# Editing a minibinder against a helix-turn-helix protein

The surface covered by the binder ran from a loop carrying arginines and hydrophobic side chains, across neighbouring helices, to the target's C-terminal tail. The target was a helix-turn-helix domain-containing protein from the Rhizobium/Agrobacterium group.

Target sequence: MEHPIAKYRREKNLTQDAFGQLVGATKGMVSKWEAGRILPRPQFIEQIEDATRNAISASDLIRVFNQHNRSLEVVQ

Starting binder, 94 residues: SKRRKIRILIIQLKYWAKEEEEQEEAEEEEEEEEEQEEGETDEELSQRARRVLRRSRRFIRRLQNNPNPTRYQRLYLQVVIRRYNLLRRLLASQ

Modelled complex:
Amino acid sequence: MEHPIAKYRREKNLTQDAFGQLVGATKGMVSKWEAGRILPRPQFIEQIEDATRNAISASDLIRVFNQHNRSLEVVQ
Amino acid sequence: SKRRKIRILIIQLKYWAKEEEEQEEAEEEEEEEEEQEEGETDEELSQRARRVLRRSRRFIRRLQNNPNPTRYQRLYLQVVIRRYNLLRRLLASQ
């Protein structure tokens, strides 16, 4: 499943660095978000919604994060 | 593995609490990473996890003090609390 940020960047022909500049984040931070390891902090979620005109929503970001990290809920 | 899950949760919880701590007052943080698993005992990992839990508790309390949270703020808080409680349960199961 493609991360919503990666999909948006591909459709808009943006590098991670260029997307980061739109939302006030570093390239490394964007990379971590797209890998699914980290849910963006609230301030970045707001900036992402604003910069993309809600093409990427907070609900989308939270859903993808929960899906990527589902295995953590299995105690083994 | 249990150790792997604990490390992942430490990384996630530290990330969420980090910028709040910086804005409140100086808290230096180094880069997380898996390299710390080399030579780390279960007790050392547990101590790291407990420090992260204390910082995360303060962060959670700060978020809970918002009297009128938006829908996404409520969902976000649920994500953090779920991860916090999972880490607590993993530590208690030792």

Initially, binder helix 1 lay along the target's Arg37–Arg41 loop, while helix 4 reached from target Pro42 past Ile62 and Phe65 to Glu73. All structures and binding outcomes here were computed, with no experimental support. Each mutant was built from and compared with the best design so far, called the reference.

## 1. Gln12 to Tyr

Gln12 to Tyr was predicted to reduce affinity. In helix 1, the glutamine had hydrogen-bonded to the target's Arg37 backbone and Asn69 while resting against Phe65. The mutant could not be placed reliably; presumably a bulky ring could not reproduce the amide's bridge.

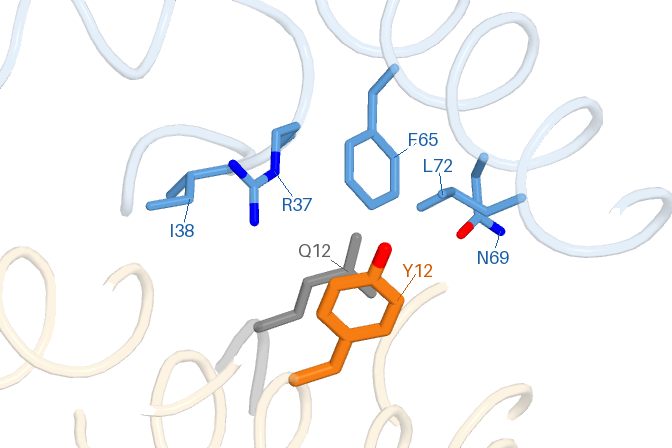
Gln12 to Tyr, old side chain gray and new orange, with target Arg37, Phe65 and Asn69 in blue. Only one of the repeated predictions is pictured each time, with dashes for its possible hydrogen bonds; the description keeps to bonds found in a majority of the models.

## 2. Val79 to Ile

For predicted binding, Val79 to Ile was neutral. This helix 4 position kept its contacts with target Leu39 and Phe65 and added Ile62. The hydrophobic patch apparently had room for another methyl group without rewarding it, and valine stayed.

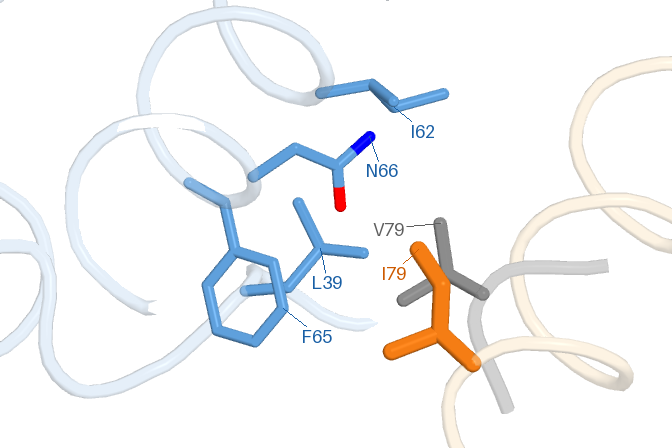
Val79 to Ile, with target Leu39, Ile62 and Phe65.

## 3. Glu19 to Asn

Carrying Glu19 to Asn, the binder was expected to attach about as firmly as before. This loop residue lost its salt bridge to target Arg41 and now only grazed it, suggesting that the charge pair had contributed little. The edit was not kept.

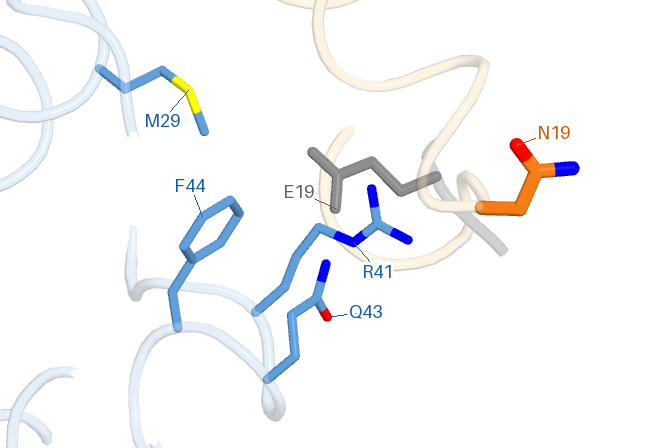
Glu19 to Asn, with target Arg41, Gln43 and Phe44.

## 4. Lys18 to Val, Glu19 to Asp, Gln73 to Arg

The mutant with Lys18 to Val, Glu19 to Asp and Gln73 to Arg was modelled to bind about as strongly as the reference, which stood. Binder Val18 gained a backbone hydrogen bond to target Arg41, while the shorter Asp19 lost the salt bridge. Binder Arg73, in helix 4, hardly reached the target.

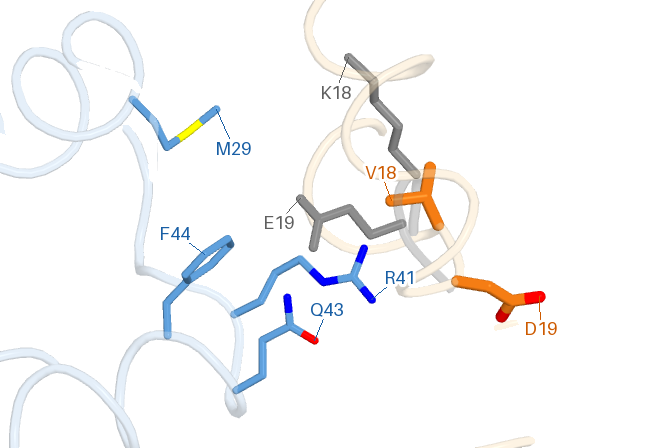
Glu19 to Asp and Lys18 to Val, with target Arg41 and Gln43.

## 5. Leu9 to Tyr

With Leu9 to Tyr, computed binding appeared about as tight as before. The helix 1 leucine had merely brushed target Leu72; tyrosine lay against it and hydrogen-bonded to its backbone. The added contacts brought no evident benefit, and leucine stayed.

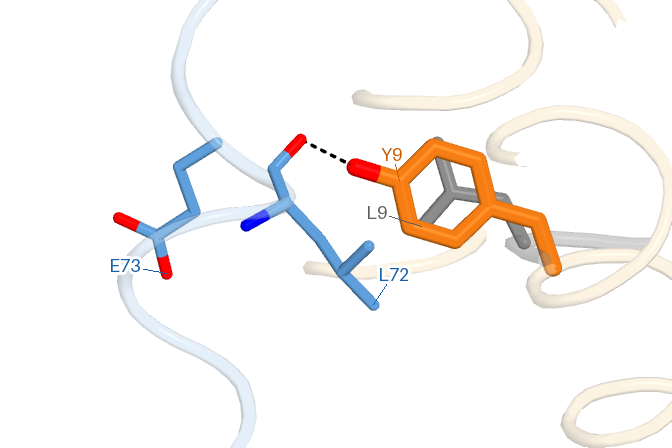
Leu9 to Tyr, with target Leu72 and Glu73.

## 6. Leu9 to Glu, Tyr76 to Gly, Leu86 to Phe

In the model, Leu9 to Glu, Tyr76 to Gly and Leu86 to Phe left the binder far worse at binding. No dependable arrangement emerged. In helix 4, Tyr76 had covered target Leu39, Arg41, Pro42 and Ile45, and Leu86 had met target Glu73. Losing the tyrosine ring was a plausible cause, though the edits were not separated.

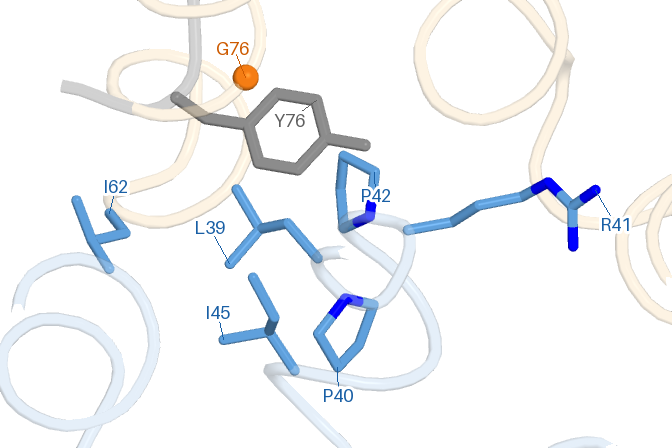
Tyr76 to Gly laid onto the earlier design's pose, with target Leu39, Arg41, Pro42 and Ile45.

## 7. Tyr76 to Ser

Tyr76 to Ser alone was predicted to lower affinity. Again the binder's placement was uncertain. Serine is too small to span the target's Leu39–Ile45 patch, so this version of the binder probably depended on the ring's coverage.

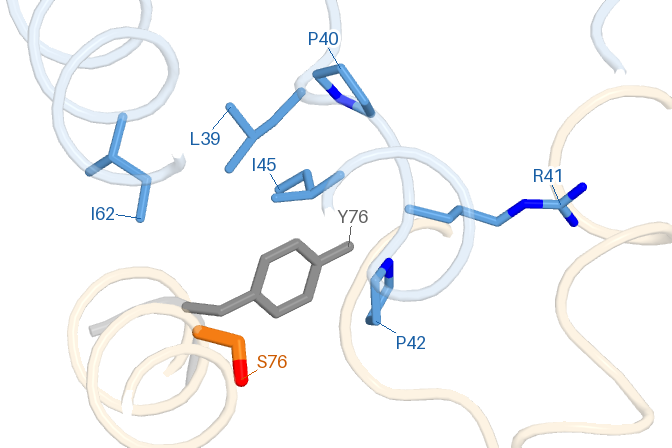
Tyr76 to Ser, with target Leu39, Pro42 and Ile45.

## 8. Ile8 to Glu, Val79 to Gln, Arg83 to Trp

Together, Ile8 to Glu, Val79 to Gln and Arg83 to Trp were detrimental to predicted binding. The first two put polar groups where hydrophobic ones had met target Leu72, Leu39 and Phe65; the third removed a salt-bridge partner of target Glu73. Any could have mattered, and no trustworthy structure was available to distinguish them.

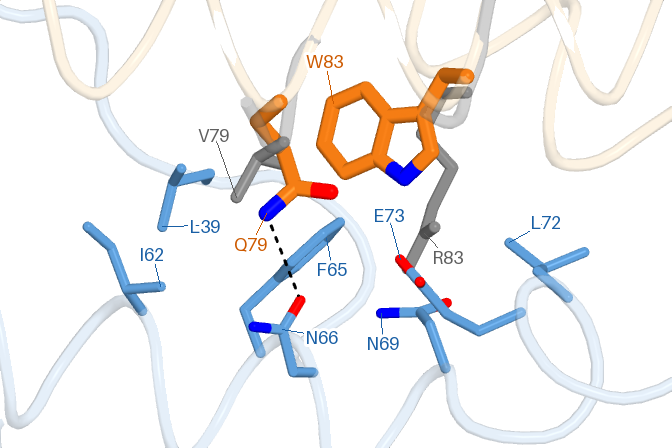
Arg83 to Trp and Val79 to Gln, with target Leu39, Phe65 and Glu73.

## 9. Lys18 to Leu, Glu19 to Leu, Arg89 to Phe

Carrying Lys18 to Leu, Glu19 to Leu and Arg89 to Phe, the binder was expected to hold about equally firmly. Both leucines hydrogen-bonded to target Arg41 through their backbones, and the phenylalanine met target Val75. Packing against target Glu46 and Ile62 was lost elsewhere, perhaps offsetting these gains. The starting design remained the reference.

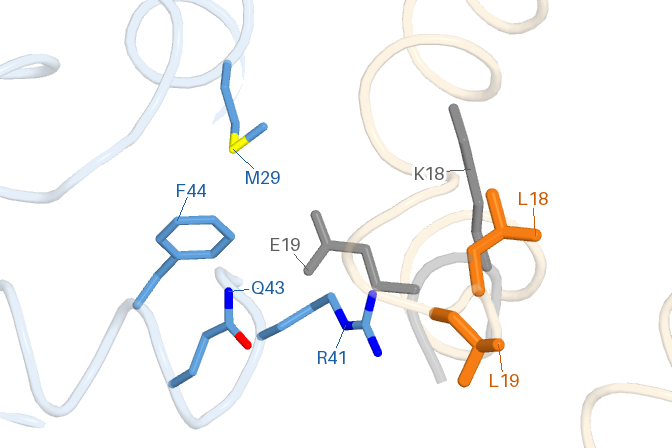
Glu19 to Leu and Lys18 to Leu, with target Arg41 and Phe44.

## 10. Trp16 to Gln

The Trp16 to Gln mutant was predicted to engage the target far more strongly than the reference did, and replaced it. In helix 1, glutamine preserved tryptophan's packing and hydrogen bond to the backbone of target Leu39, but gave up Phe65. Binder Leu9 and Gln73 settled against target Leu72 and Pro42, respectively. A slimmer hydrogen-bond donor may have let both helices seat better.

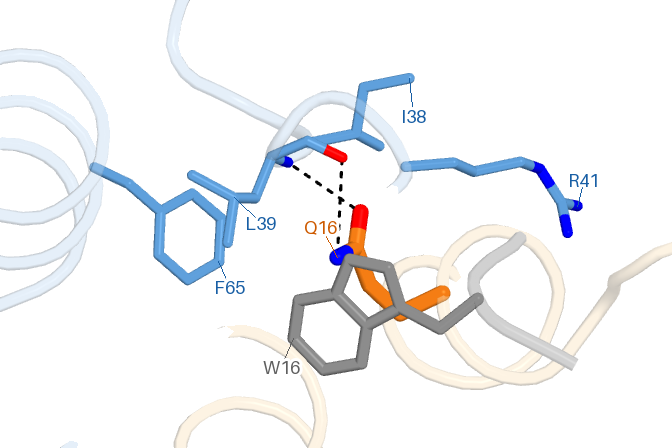
Trp16 to Gln, with target Leu39 and Phe65.

## 11. Gln73 to Glu

With Gln73 to Glu, modelled binding appeared essentially unchanged. Both similarly shaped side chains leaned on target Pro42, which offers no charge to pair with. Glutamine was retained.

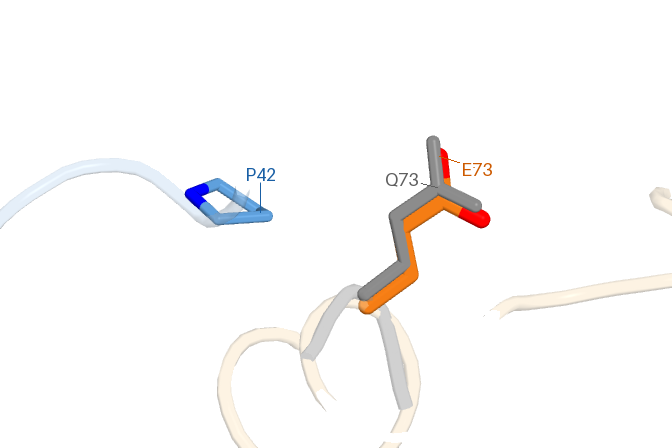
Gln73 to Glu, with target Pro42.

## 12. Glu30 to Met, Tyr76 to Gly, Leu86 to Ile

In the model, Glu30 to Met, Tyr76 to Gly and Leu86 to Ile made the binder far better at binding, and all were carried forward. In helix 2, Glu30 had lacked a stable partner, whereas methionine nestled among target Met29, Lys32 and Ile38. Binder Ile86 still met target Glu73, and Gly76 surrendered nearly all the ring's contacts.

Removing Tyr76 had earlier been costly. The new hydrophobic anchor, or the Gln16 background, may have made it dispensable, but this did not show that glycine itself helped.

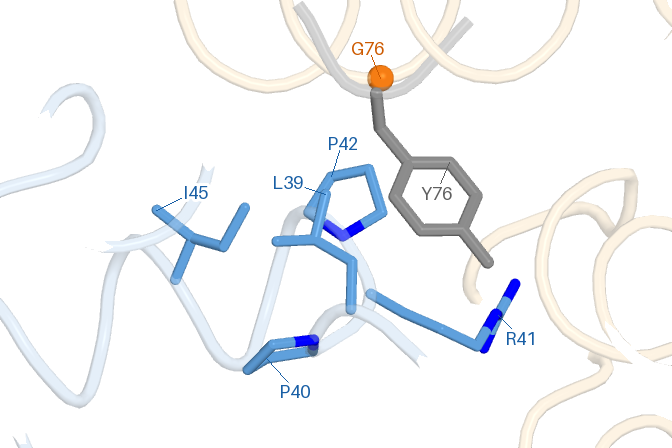
Tyr76 to Gly, with target Leu39, Pro40, Arg41 and Pro42.

## 13. Met30 to Arg

Met30 to Arg was predicted to reduce affinity sharply. Arginine made no lasting contact, abandoning target Met29, Lys32 and Ile38. This single edit showed that the reference relied on Met30, probably because an uncharged side chain suits a greasy patch bordered by lysine.

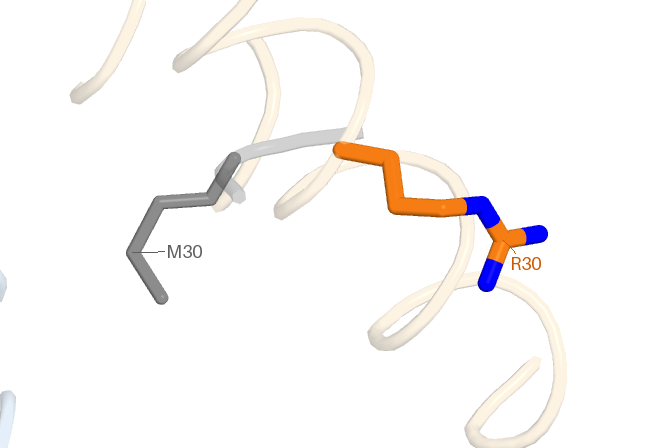
Met30 to Arg, the old binder laid onto the new pose, with no target residue close enough to draw.

## 14. Ile11 to Met, Ala26 to Phe, Leu75 to Phe

For computed binding, Ile11 to Met, Ala26 to Phe and Leu75 to Phe were strongly detrimental. Binder Met11 found no steady partner, position 26 traded target Arg41 for Met29 and Ile38, and position 75 added target Ala58. Binder Gln23 left target Arg41 for Gly24–Thr26, suggesting that the added bulk displaced helix 2.

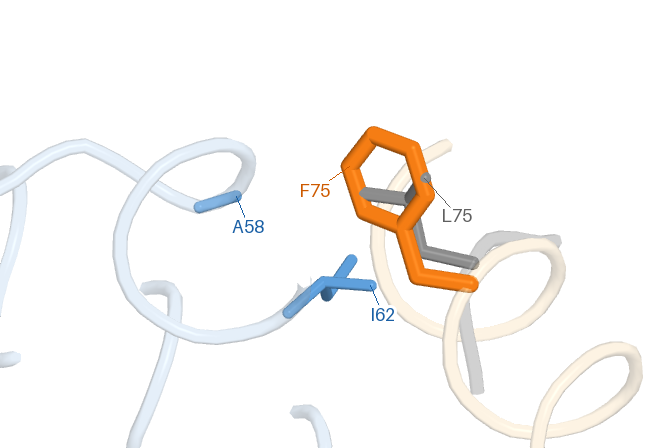
Leu75 to Phe, with target Ala58 and Ile62.

## 15. Ile8 to Leu, Gln12 to Asp, Ile86 to Asn

Carrying Ile8 to Leu, Gln12 to Asp and Ile86 to Asn, the binder was expected to attach far less firmly. Binder Leu8 kept its partners and Asn86 added a hydrogen bond to target Glu73. The shorter Asp12, however, lost the hydrogen bonds to target Arg37 and Asn69. It was the likeliest culprit, since aspartate cannot donate hydrogen bonds as an amide does.

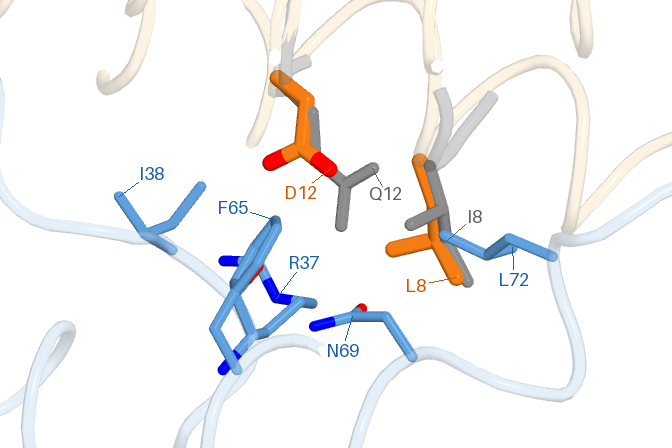
Gln12 to Asp and Ile8 to Leu, with target Arg37, Asn69 and Leu72.

## 16. Glu19 to Asn, Gln23 to Glu, Met30 to Glu

The mutant combining Glu19 to Asn, Gln23 to Glu and Met30 to Glu was modelled to bind far more weakly than the reference. Binder Glu23 gained a salt bridge to target Arg41, but the binder loop lost its backbone hydrogen bonds there. Binder Glu30 touched only target Lys32, again suggesting a cost to uncovering target Met29 and Ile38.

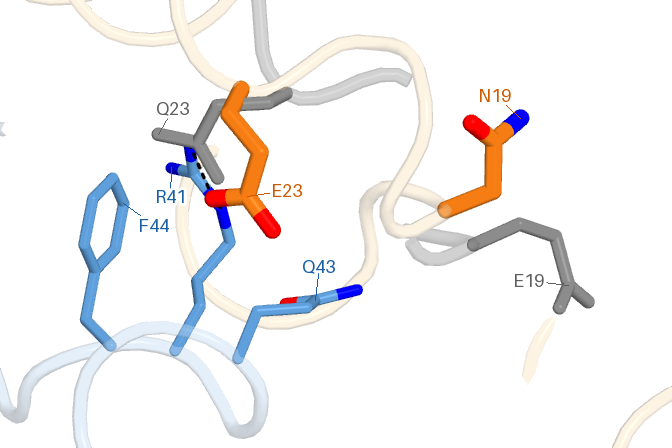
Gln23 to Glu and Glu19 to Asn, with target Arg41, Gln43 and Phe44.

## 17. Leu75 to Met

With Leu75 to Met, predicted binding appeared about as tight as before. The flexible side chain in helix 4 kept target Ile62 and also reached Ala58. Either hydrophobic residue seemed adequate, and leucine stayed.

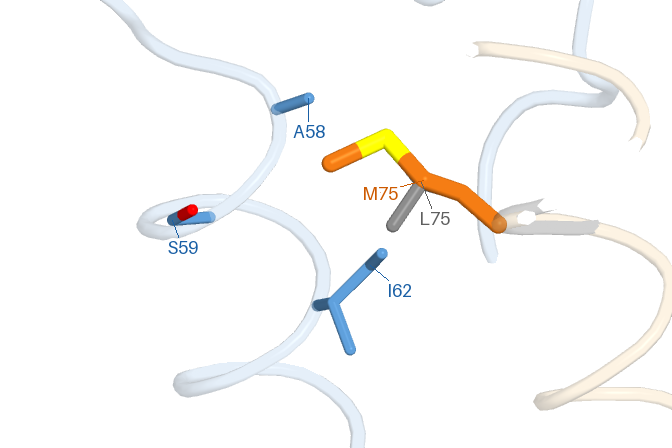
Leu75 to Met, with target Ala58 and Ile62.

## 18. Glu19 to Pro, Glu20 to Lys, Arg89 to Tyr

In the model, Glu19 to Pro, Glu20 to Lys and Arg89 to Tyr left the binder worse at binding. Proline preserved the backbone hydrogen bond to target Arg41 and tyrosine met target Val75, but binder position 20 lost its backbone bond to target Gln43. Altered loop geometry, or added positive charge near target Arg41, may have been responsible.

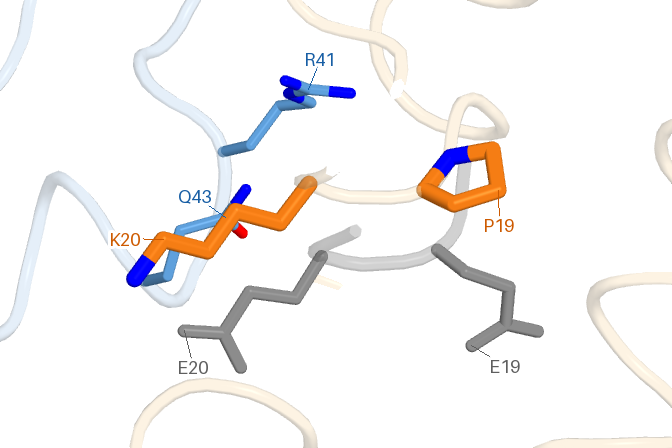
Glu20 to Lys and Glu19 to Pro, the old binder laid onto the new pose, with target Arg41 and Gln43.

## 19. Glu22 to Leu, Arg82 to Glu, Ile86 to Val

Glu22 to Leu, Arg82 to Glu and Ile86 to Val were together predicted to reduce affinity. The binder's loop position 22 remained peripheral, and its Val86 still touched target Glu73. Reversing the charge at binder position 82 broke a salt bridge to that glutamate, the most plausible cause.

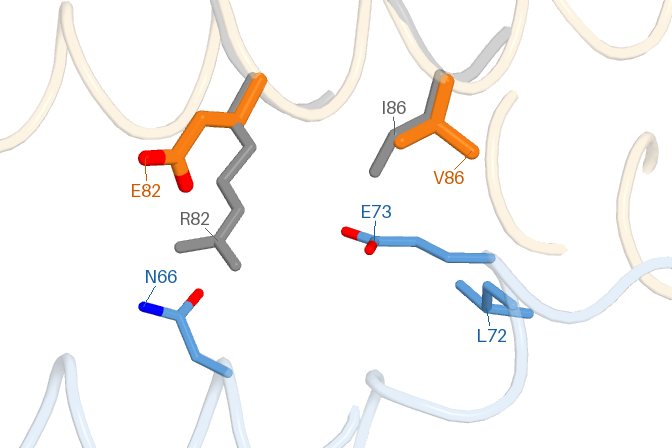
Ile86 to Val and Arg82 to Glu, with target Asn66 and Glu73.

## The best design and what the target wants

The best design came from mutant 12 and carried Trp16 to Gln, Glu30 to Met, Tyr76 to Gly and Leu86 to Ile. Its interface was confidently modelled, and its predicted binding was far better than the starting design's.

Final sequence: SKRRKIRILIIQLKYQAKEEEEQEEAEEEMEEEEEQEEGETDEELSQRARRVLRRSRRFIRRLQNNPNPTRYQRLGLQVVIRRYNILRRLLASQ

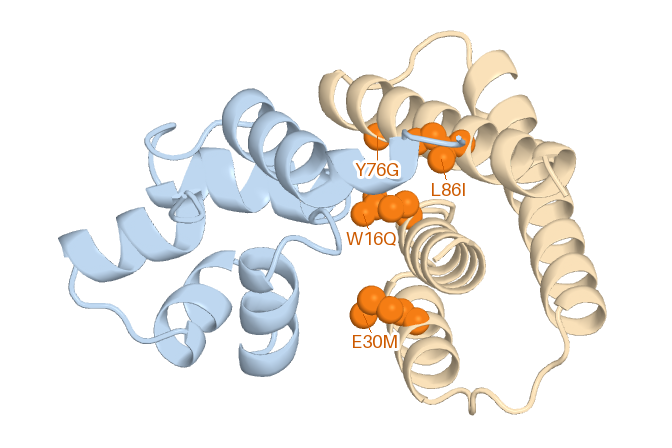
The final complex, target pale blue and binder pale orange, with side chains that differ from the start as orange spheres.

The predictions favored glutamines at binder positions 12 and 16, hydrogen-bonding to the backbone of the target's loop, and methionine at 30 against target Met29, Lys32 and Ile38. They were also consistent with moderately sized hydrophobic residues at binder positions 8, 75 and 79, facing target Leu72, Ile62 and Leu39. Combined edits gave less direct support for arginines at 82 and 83 beside target Glu73, and for a binder loop whose backbone reached target Arg41 and Gln43.

The predictions argued against charge at binder position 30, replacing Gln12, or removing Tyr76 without support elsewhere, and more tentatively against aromatic bulk at 26 and 75 together. Extra contacts alone, as at positions 9, 75 and 79, did not improve predicted binding.